Mutational analysis of a nanobody against a ferritin-like protein

The target was a ferritin-like domain-containing protein from Bacteroidota, with the sequence: METKTKKEPVPQKEGTNAKTENKKKDVAENKTDSKAAKDNKTSQPAKPKTKNDKTGEEFREFFIDELKDILWAEKALLKALPKMRKAATGKELAALIDAHLSETENQISTVEQVFELMGEKPKTKKCDAMDGLLSETESIISDTKKGSAIRDAGLILAAQKVEHYEIATYGTLAAFAEAMQETKITKLLRSILRDEKKSDKTLTVLALESVNEDASQE

The starting nanobody, numbered sequentially along its chain, was: QVQLQESGGGLVQPGGSLRLSCAASGFTSRLATMSWVRQAPGEGREWVSGINLVLDEIDYADSVKGRFTIARDNVKNTLYLLMDSLKSDDTAVYYCAKGFAVYDMRNLGRFDSWGQGTQVTVSS

In silico complex, binder last:
Amino acid sequence: METKTKKEPVPQKEGTNAKTENKKKDVAENKTDSKAAKDNKTSQPAKPKTKNDKTGEEFREFFIDELKDILWAEKALLKALPKMRKAATGKELAALIDAHLSETENQISTVEQVFELMGEKPKTKKCDAMDGLLSETESIISDTKKGSAIRDAGLILAAQKVEHYEIATYGTLAAFAEAMQETKITKLLRSILRDEKKSDKTLTVLALESVNEDASQE
Amino acid sequence: QVQLQESGGGLVQPGGSLRLSCAASGFTSRLATMSWVRQAPGEGREWVSGINLVLDEIDYADSVKGRFTIARDNVKNTLYLLMDSLKSDDTAVYYCAKGFAVYDMRNLGRFDSWGQGTQVTVSS
Repeated sequence: METKTKKEPVPQKEGTNAKTENKKKDVAENKTDSKAAKDNKTSQPAKPKTKNDKTGEEFREFFIDELKDILWAEKALLKALPKMRKAATGKELAALIDAHLSETENQISTVEQVFELMGEKPKTKKCDAMDGLLSETESIISDTKKGSAIRDAGLILAAQKVEHYEIATYGTLAAFAEAMQETKITKLLRSILRDEKKSDKTLTVLALESVNEDASQE
Repeated sequence: QVQLQESGGGLVQPGGSLRLSCAASGFTSRLATMSWVRQAPGEGREWVSGINLVLDEIDYADSVKGRFTIARDNVKNTLYLLMDSLKSDDTAVYYCAKGFAVYDMRNLGRFDSWGQGTQVTVSS
């Protein structure tokens, strides 16, 4: 072992450079030039703006509508998680679901804070995608045997579909917020995105290390 | 029968360095966090640093940031703590601890396995 970890850079120091420089770089992950737009108020040839300047208002309203959608989705997920927890066979999966329940409560609060930062009251709009994913989750529970590893494999499948829906949604909403130069909202949405990515990776490891093998032997 | 065994403690002068090791056996799962926790004489336990093995995420207590570095050798299943710029108030018994990956690595109540500890004494 002599020396190896040659990489685990001792320098996980933060505060050094690039990392904290230009947080705008976060946006670039979606695309190439994240600064392409915002400062250009007149790049559109449309009729001159009124004194009330409505530039960006449609996009802002679209963003708010999508917040309503994800808020509904999170509240629906929060209601479904206790049943998933109760259905879980393995203790590790049950603990993961308990953690997701706590994270979902925090995410609801964070999305409500995003509404406040936008000057809006939190409201919901039915999310057909999450409704469908949760309906599939119910089917997995009803179609599998209590206490089986196959049920746990199915619950992980359902949970990862949910996580990936959330990853796509929060990643997109964070990019929207950045395009609107809403720095605080961007950070809040990215913190949710990071939590969702962590949950997804943990579910994968649980499935690969034990649940799928156990299910395959049933 | 997870077993954690710390080593590498000792007496060192202020400003000196030590490397602690925690050899782990009885588990190979990545569904874990591993942490260093210290206890100074007459005080409670204080979380120092940890790593989430699923996410490869590392974190440090504010009191040791910039001076301590945590690392892991996955092949040897060993956790290290490189301590630089040691101060007298770093004097403590240092414990290696393991918990389930879903729990916050700073939450001492969620650790399911603890080592016996190794003494670090920083004295002029």

All structures and binding outcomes described here were predicted by computation, and none was measured.

When Val102Tyr was applied in CDR3, contact with the target was predicted to weaken. Val102 had rested against Ala95, Leu96 and Ala99 on a target helix, whereas the tyrosine variant could not be placed reliably on the target. An aromatic ring may have been too bulky for this patch of aliphatic side chains. The starting design remained the running best.

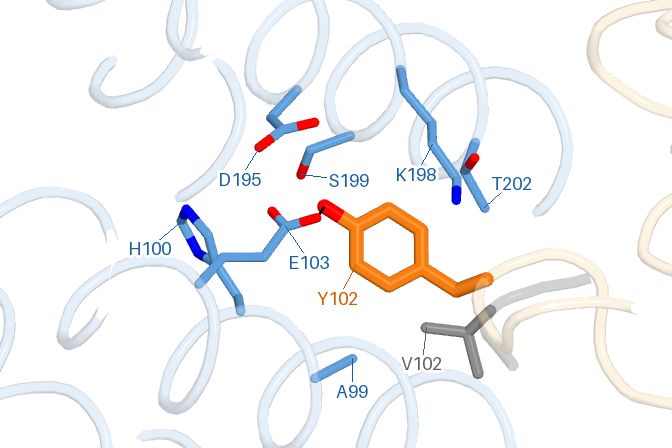
Val102Tyr is shown near target Ala99, His100, Glu103 and Thr202, with the old side chain in gray, the new one in orange and target residues in blue. In every panel, a dashed line is a polar contact in that particular model; some don't hold up in repeat predictions, and the text doesn't count them.

The Leu55Asp variant, altered in CDR2, was predicted to be a stronger binder than the running best. Leu55 had lain against target Lys198 and Lys201 with no means of pairing with their charges. Aspartate stayed against Lys198 and formed a salt bridge with it, while the nanobody shifted and its Val54 lost a backbone hydrogen bond to target Lys201. The better charge match plausibly outweighed that loss, and Leu55Asp was carried forward.

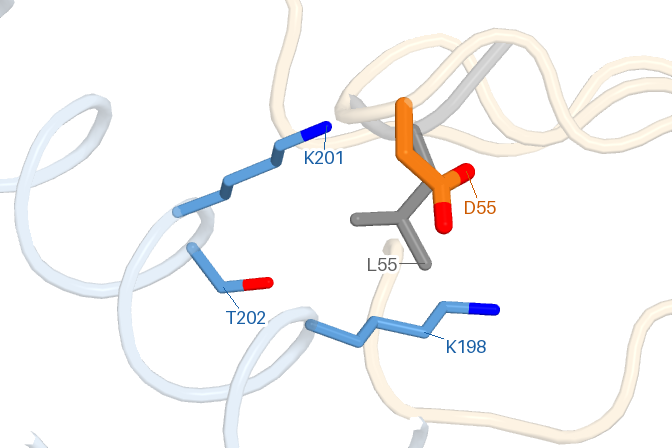
Leu55Asp is shown with target Lys198, Lys201 and Thr202.

Against the target, the Leu31Arg variant was predicted to perform far worse than the running best. Leu31, in CDR1, had made hydrophobic contact with target Val205 and Leu206, and no dependable binding mode emerged with arginine. A charged group is costly to remove from water, which probably made it a poor partner for this nonpolar surface. Leucine was retained.

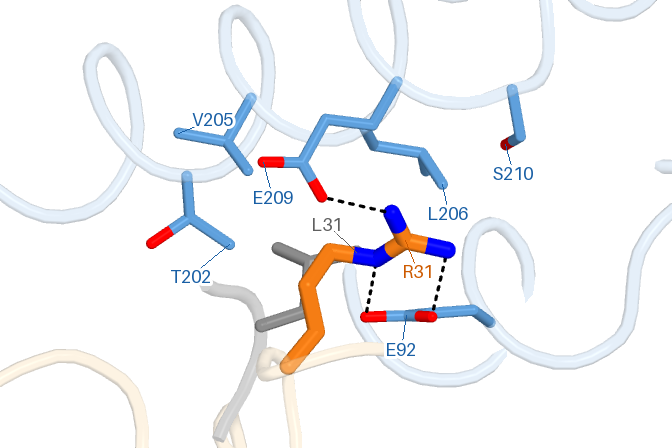
Leu31Arg is shown with target Thr202, Val205, Leu206 and Glu209.

When Asn52Ile and Asp55Glu were applied together in CDR2, binding was expected to weaken greatly. Asn52 had only grazed target Lys198, while Asp55 had formed a salt bridge with it, and the new complex was too uncertain to yield contacts. Glutamate kept the charge but lengthened the side chain, and isoleucine put a branched nonpolar group near the lysine. Either could have been responsible, and neither was kept.

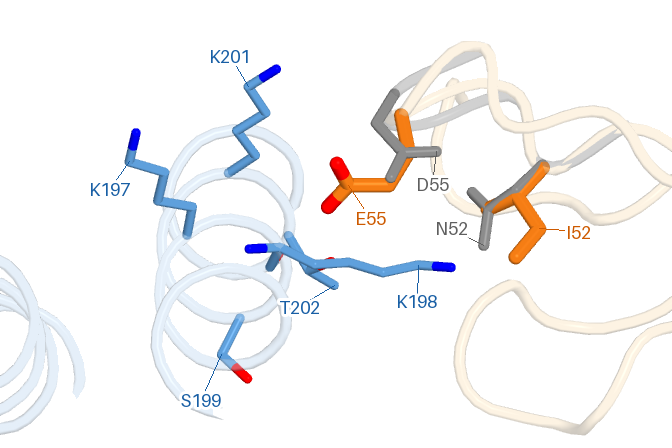
Asn52Ile and Asp55Glu are shown near target Lys198, Lys201 and Thr202, with the variant laid onto the earlier design's pose.

The variant combining Val102Ala and Phe111Ile in CDR3 was computed to be a stronger binder than the running best. Val102 had been touching target Leu96 and Ala99, whereas alanine touched only Leu96, and the nanobody settled into a different position. Residue 111 had no consistent target contact before or after. A smaller residue at 102 may have let the loop sit more comfortably, but an indirect effect of Ile111 could not be separated from this. Both mutations were carried forward.

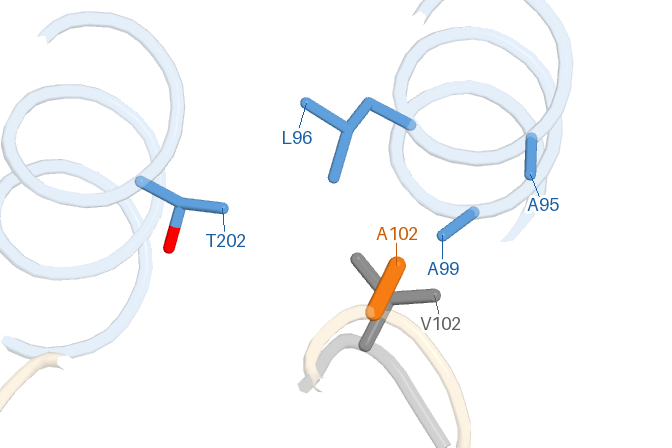
Val102Ala is shown with target Ala95, Leu96, Ala99 and Thr202.

The Ala101Val variant performed better against the target than the running best in the predictions. Ala101, in CDR3, had made no stable contact, while valine just reached target Leu96 and Thr202. Its extra methyl groups may have filled a little space between them or steadied the loop, although such light contact explained the gain only in part. Val101 joined the running best.

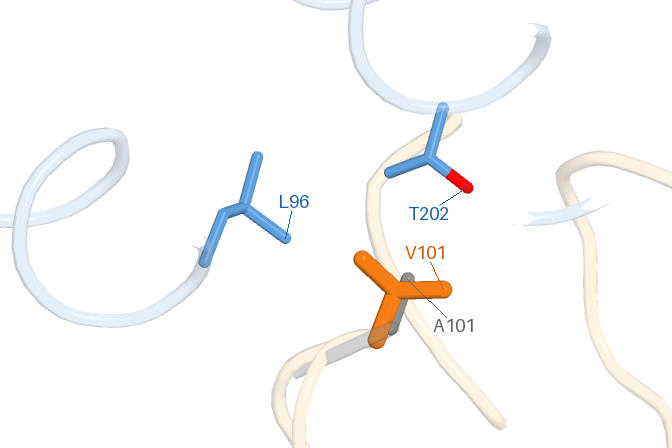
Ala101Val is shown with target Leu96 and Thr202.

When Arg30Trp was applied in CDR1, the modelled interaction weakened. Arg30 had lain against target Val205 and made a backbone hydrogen bond to target Glu209. Tryptophan preserved that bond but leaned on Glu209 in place of Val205. A flexible side chain apparently reached the valine more readily than a rigid indole ring, and arginine was retained.

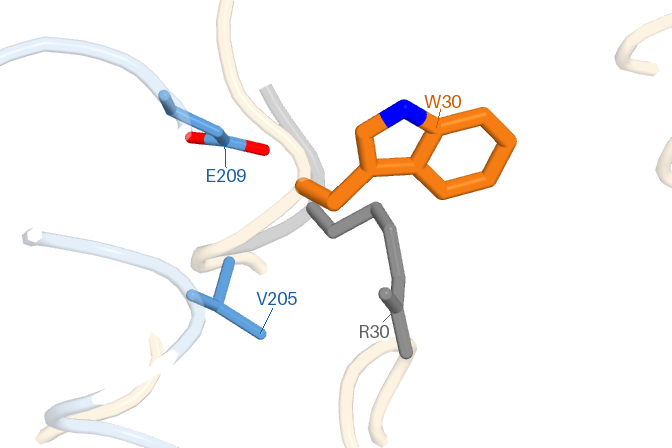
Arg30Trp is shown with target Val205 and Glu209.

The Asn52Trp variant was no different from the running best in predicted binding. Tryptophan made fuller contact with target Lys198 than asparagine had, and binder Val101 closed onto target Thr202. However, binder Arg30 came near the similarly charged target Lys201. The added packing and the repulsion may have offset each other. This CDR2 position had room for a large residue, but the mutation was not adopted.

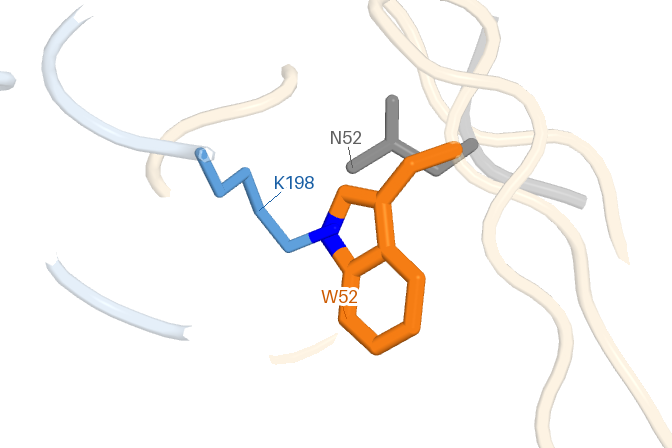
Asn52Trp is shown with target Lys198.

Against the target, the Ala102Tyr variant was computed to perform far worse than the running best. Tyrosine kept alanine's contact with target Leu96 and added Ala95, but the nanobody moved and its Phe100 lost contact with Leu96. The ring seemed to fit only by displacing the surrounding interface, consistent with the earlier result for tyrosine here. Ala102 was retained.

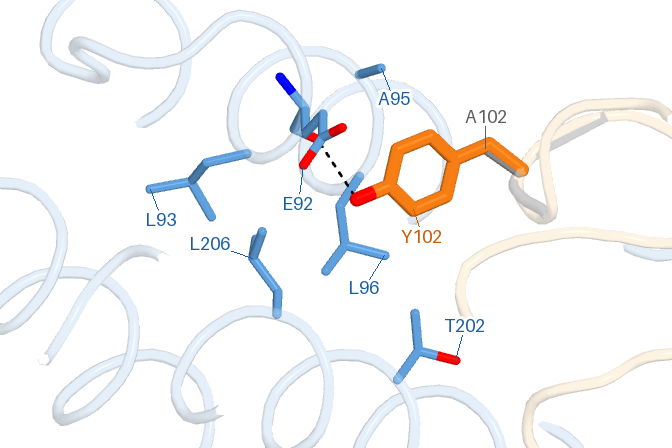
Ala102Tyr is shown near target Glu92, Ala95 and Leu96, with the old binder laid onto the new pose.

When Asp55Arg in CDR2 and Tyr103Phe in CDR3 were applied together, binding was predicted to weaken sharply. Asp55, by this stage, lay against target Lys198 without its earlier salt bridge. Arginine kept that contact and formed a salt bridge with target Glu103, Phe103 sat more firmly on target Ala95 than tyrosine had, and binder Val54 regained its backbone hydrogen bond to target Lys201. These apparent gains did not explain the outcome. A positive charge beside the target's lysines was one possible cost and the missing tyrosine hydroxyl another. Both mutations were discarded.

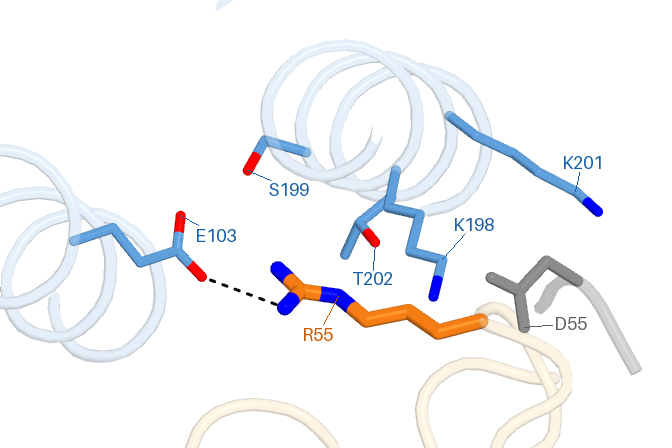
Asp55Arg is shown with target Glu103, Lys198 and Lys201.

The Val101Tyr variant was predicted to be a much weaker binder than the running best. Valine had brushed target Leu96 and Thr202, but tyrosine left the nanobody without a well-defined position. Taken with the advantage of valine over alanine, this suggested a space that accepted a modest increase in size but not a phenol ring. Val101 was retained.

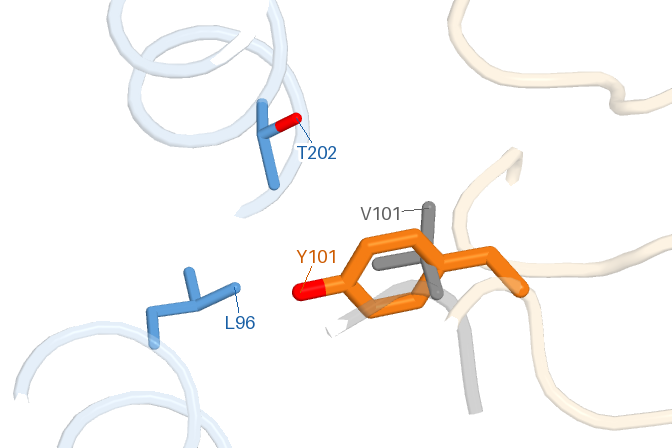
Val101Tyr is shown with target Leu96 and Thr202.

The Leu31Ser variant performed far worse than the running best when modelled against the target. Leucine had covered target Val205 and Leu206, and the serine variant gave no reliable complex. Because serine is small, crowding was an unlikely cause, and loss of hydrophobic contact was the simpler interpretation. The running best was unchanged.

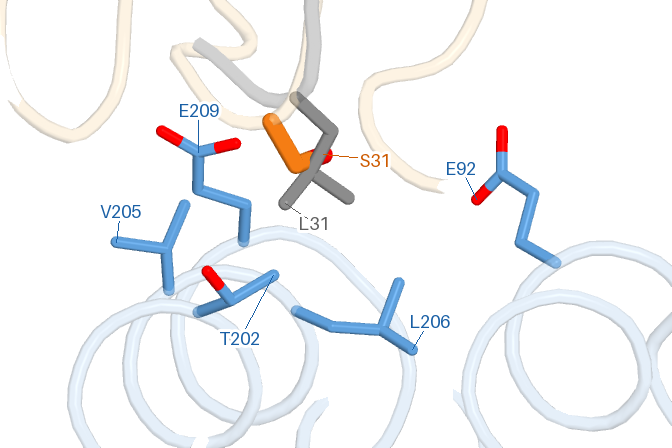
Leu31Ser is shown with target Thr202, Val205 and Leu206.

When Leu31Lys was applied, contact with the target was expected to weaken greatly. Here too, leucine's fit against target Val205 and Leu206 gave way to an uncertain arrangement. Lysine has a long aliphatic stem, but this presumably could not make up for placing a charge on a nonpolar patch. The mutation was not kept.

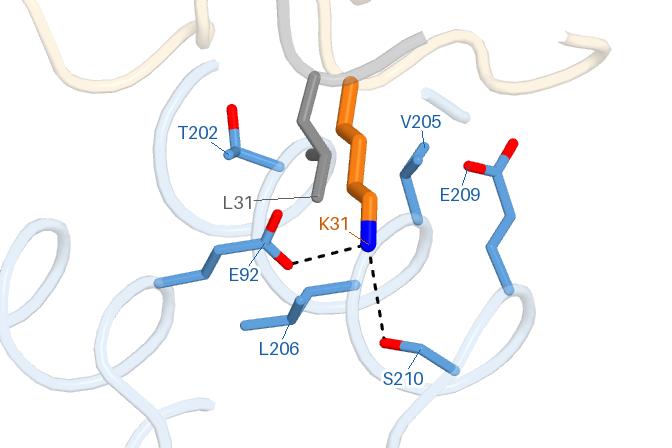
Leu31Lys is shown with target Glu92, Val205, Leu206 and Glu209.

The variant combining Arg30Gln and Leu31Asn in CDR1 was a weaker predicted binder than the running best. Glutamine preserved arginine's contact with target Val205 and the backbone hydrogen bond to Glu209. Asn31 stayed on target Val205 but left Leu206, instead touching Thr202 and hydrogen bonding to its backbone. The nanobody shifted, bringing its Val101 against target Thr202 and its Tyr103 against target Ala95. Loss of the leucine would fit the other results at position 31, although Arg30Gln was never tested alone. Neither mutation was adopted.

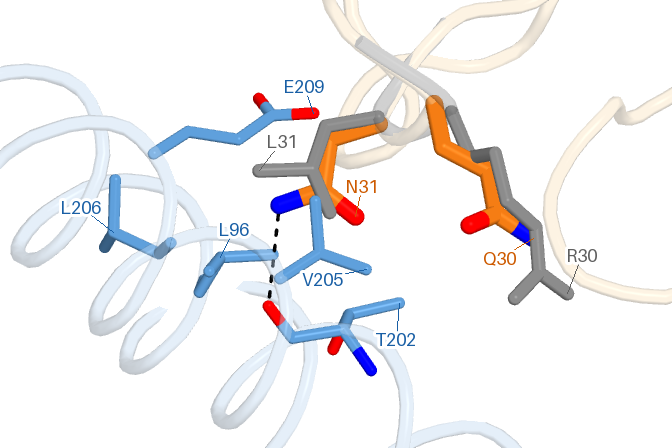
Arg30Gln and Leu31Asn are shown near target Thr202, Val205, Leu206 and Glu209, with the old binder laid onto the new pose.

Against the target, the Phe100Arg variant was predicted to perform far worse than the running best. Phe100, in CDR3, had spread across target Glu92, Ala95 and Leu96, and the arginine variant could not be positioned with confidence. Although arginine could in principle pair with Glu92, the ring's nonpolar contact appeared to matter more. Phe100 was retained.

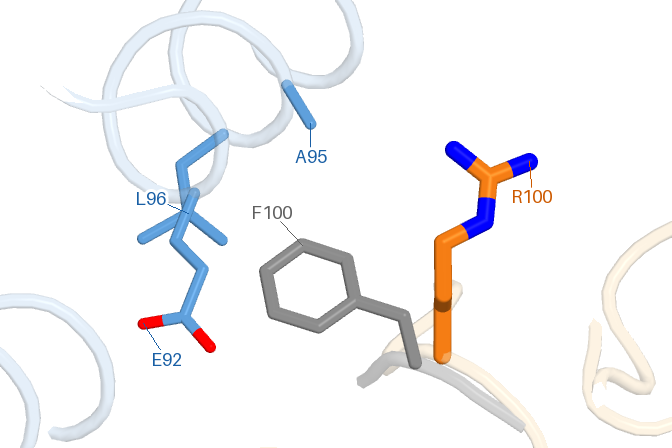
Phe100Arg is shown near target Glu92, Ala95 and Leu96, with the variant laid onto the earlier design's pose.

The best design overall carried Leu55Asp, Ala101Val, Val102Ala and Phe111Ile. It was predicted to bind far better than the starting nanobody, with moderate confidence in the modelled interface.

Its sequence was: QVQLQESGGGLVQPGGSLRLSCAASGFTSRLATMSWVRQAPGEGREWVSGINLVDDEIDYADSVKGRFTIARDNVKNTLYLLMDSLKSDDTAVYYCAKGFVAYDMRNLGRIDSWGQGTQVTVSS

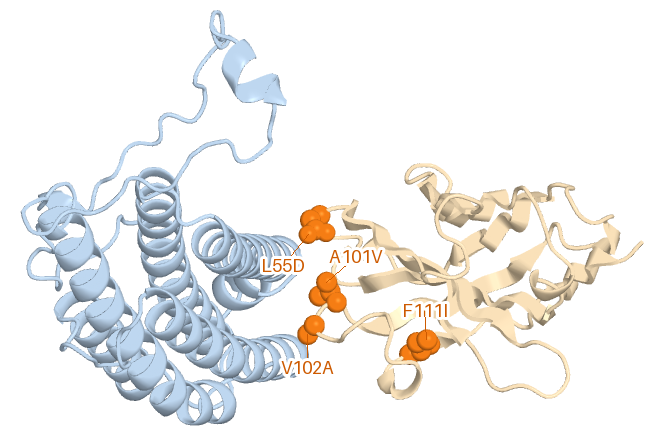
The whole final complex is shown with the target in pale blue, the binder in pale orange and the side chains that differ from the start as orange spheres.

Overall, the predictions favored a binder that covered the nonpolar parts of the target's helices with well-fitted hydrophobic side chains. Binder Leu31 served target Val205 and Leu206, and binder Phe100 served target Glu92, Ala95 and Leu96. Next to Phe100, compact nonpolar residues were preferred: valine at 101 and alanine at 102, the latter introduced only alongside Ile111. Around this core, binder Val54 lay against target Lys201, Thr202 and Val205. Binder Ser29 and the backbone of Arg30 hydrogen bonded to target Glu209, while the flexible Arg30 side chain reached Val205.

Near target Lys198, the predictions favored acidic residues, with binder Asp55 resting against the lysine and Glu57 supplying the salt bridge in the final design. They argued against polar or charged residues at binder position 31, arginine at 100, tyrosine at 101 or 102, and tryptophan at 30. Replacing Asp55 with glutamate or arginine also looked unfavorable, although each was tested only with a second mutation.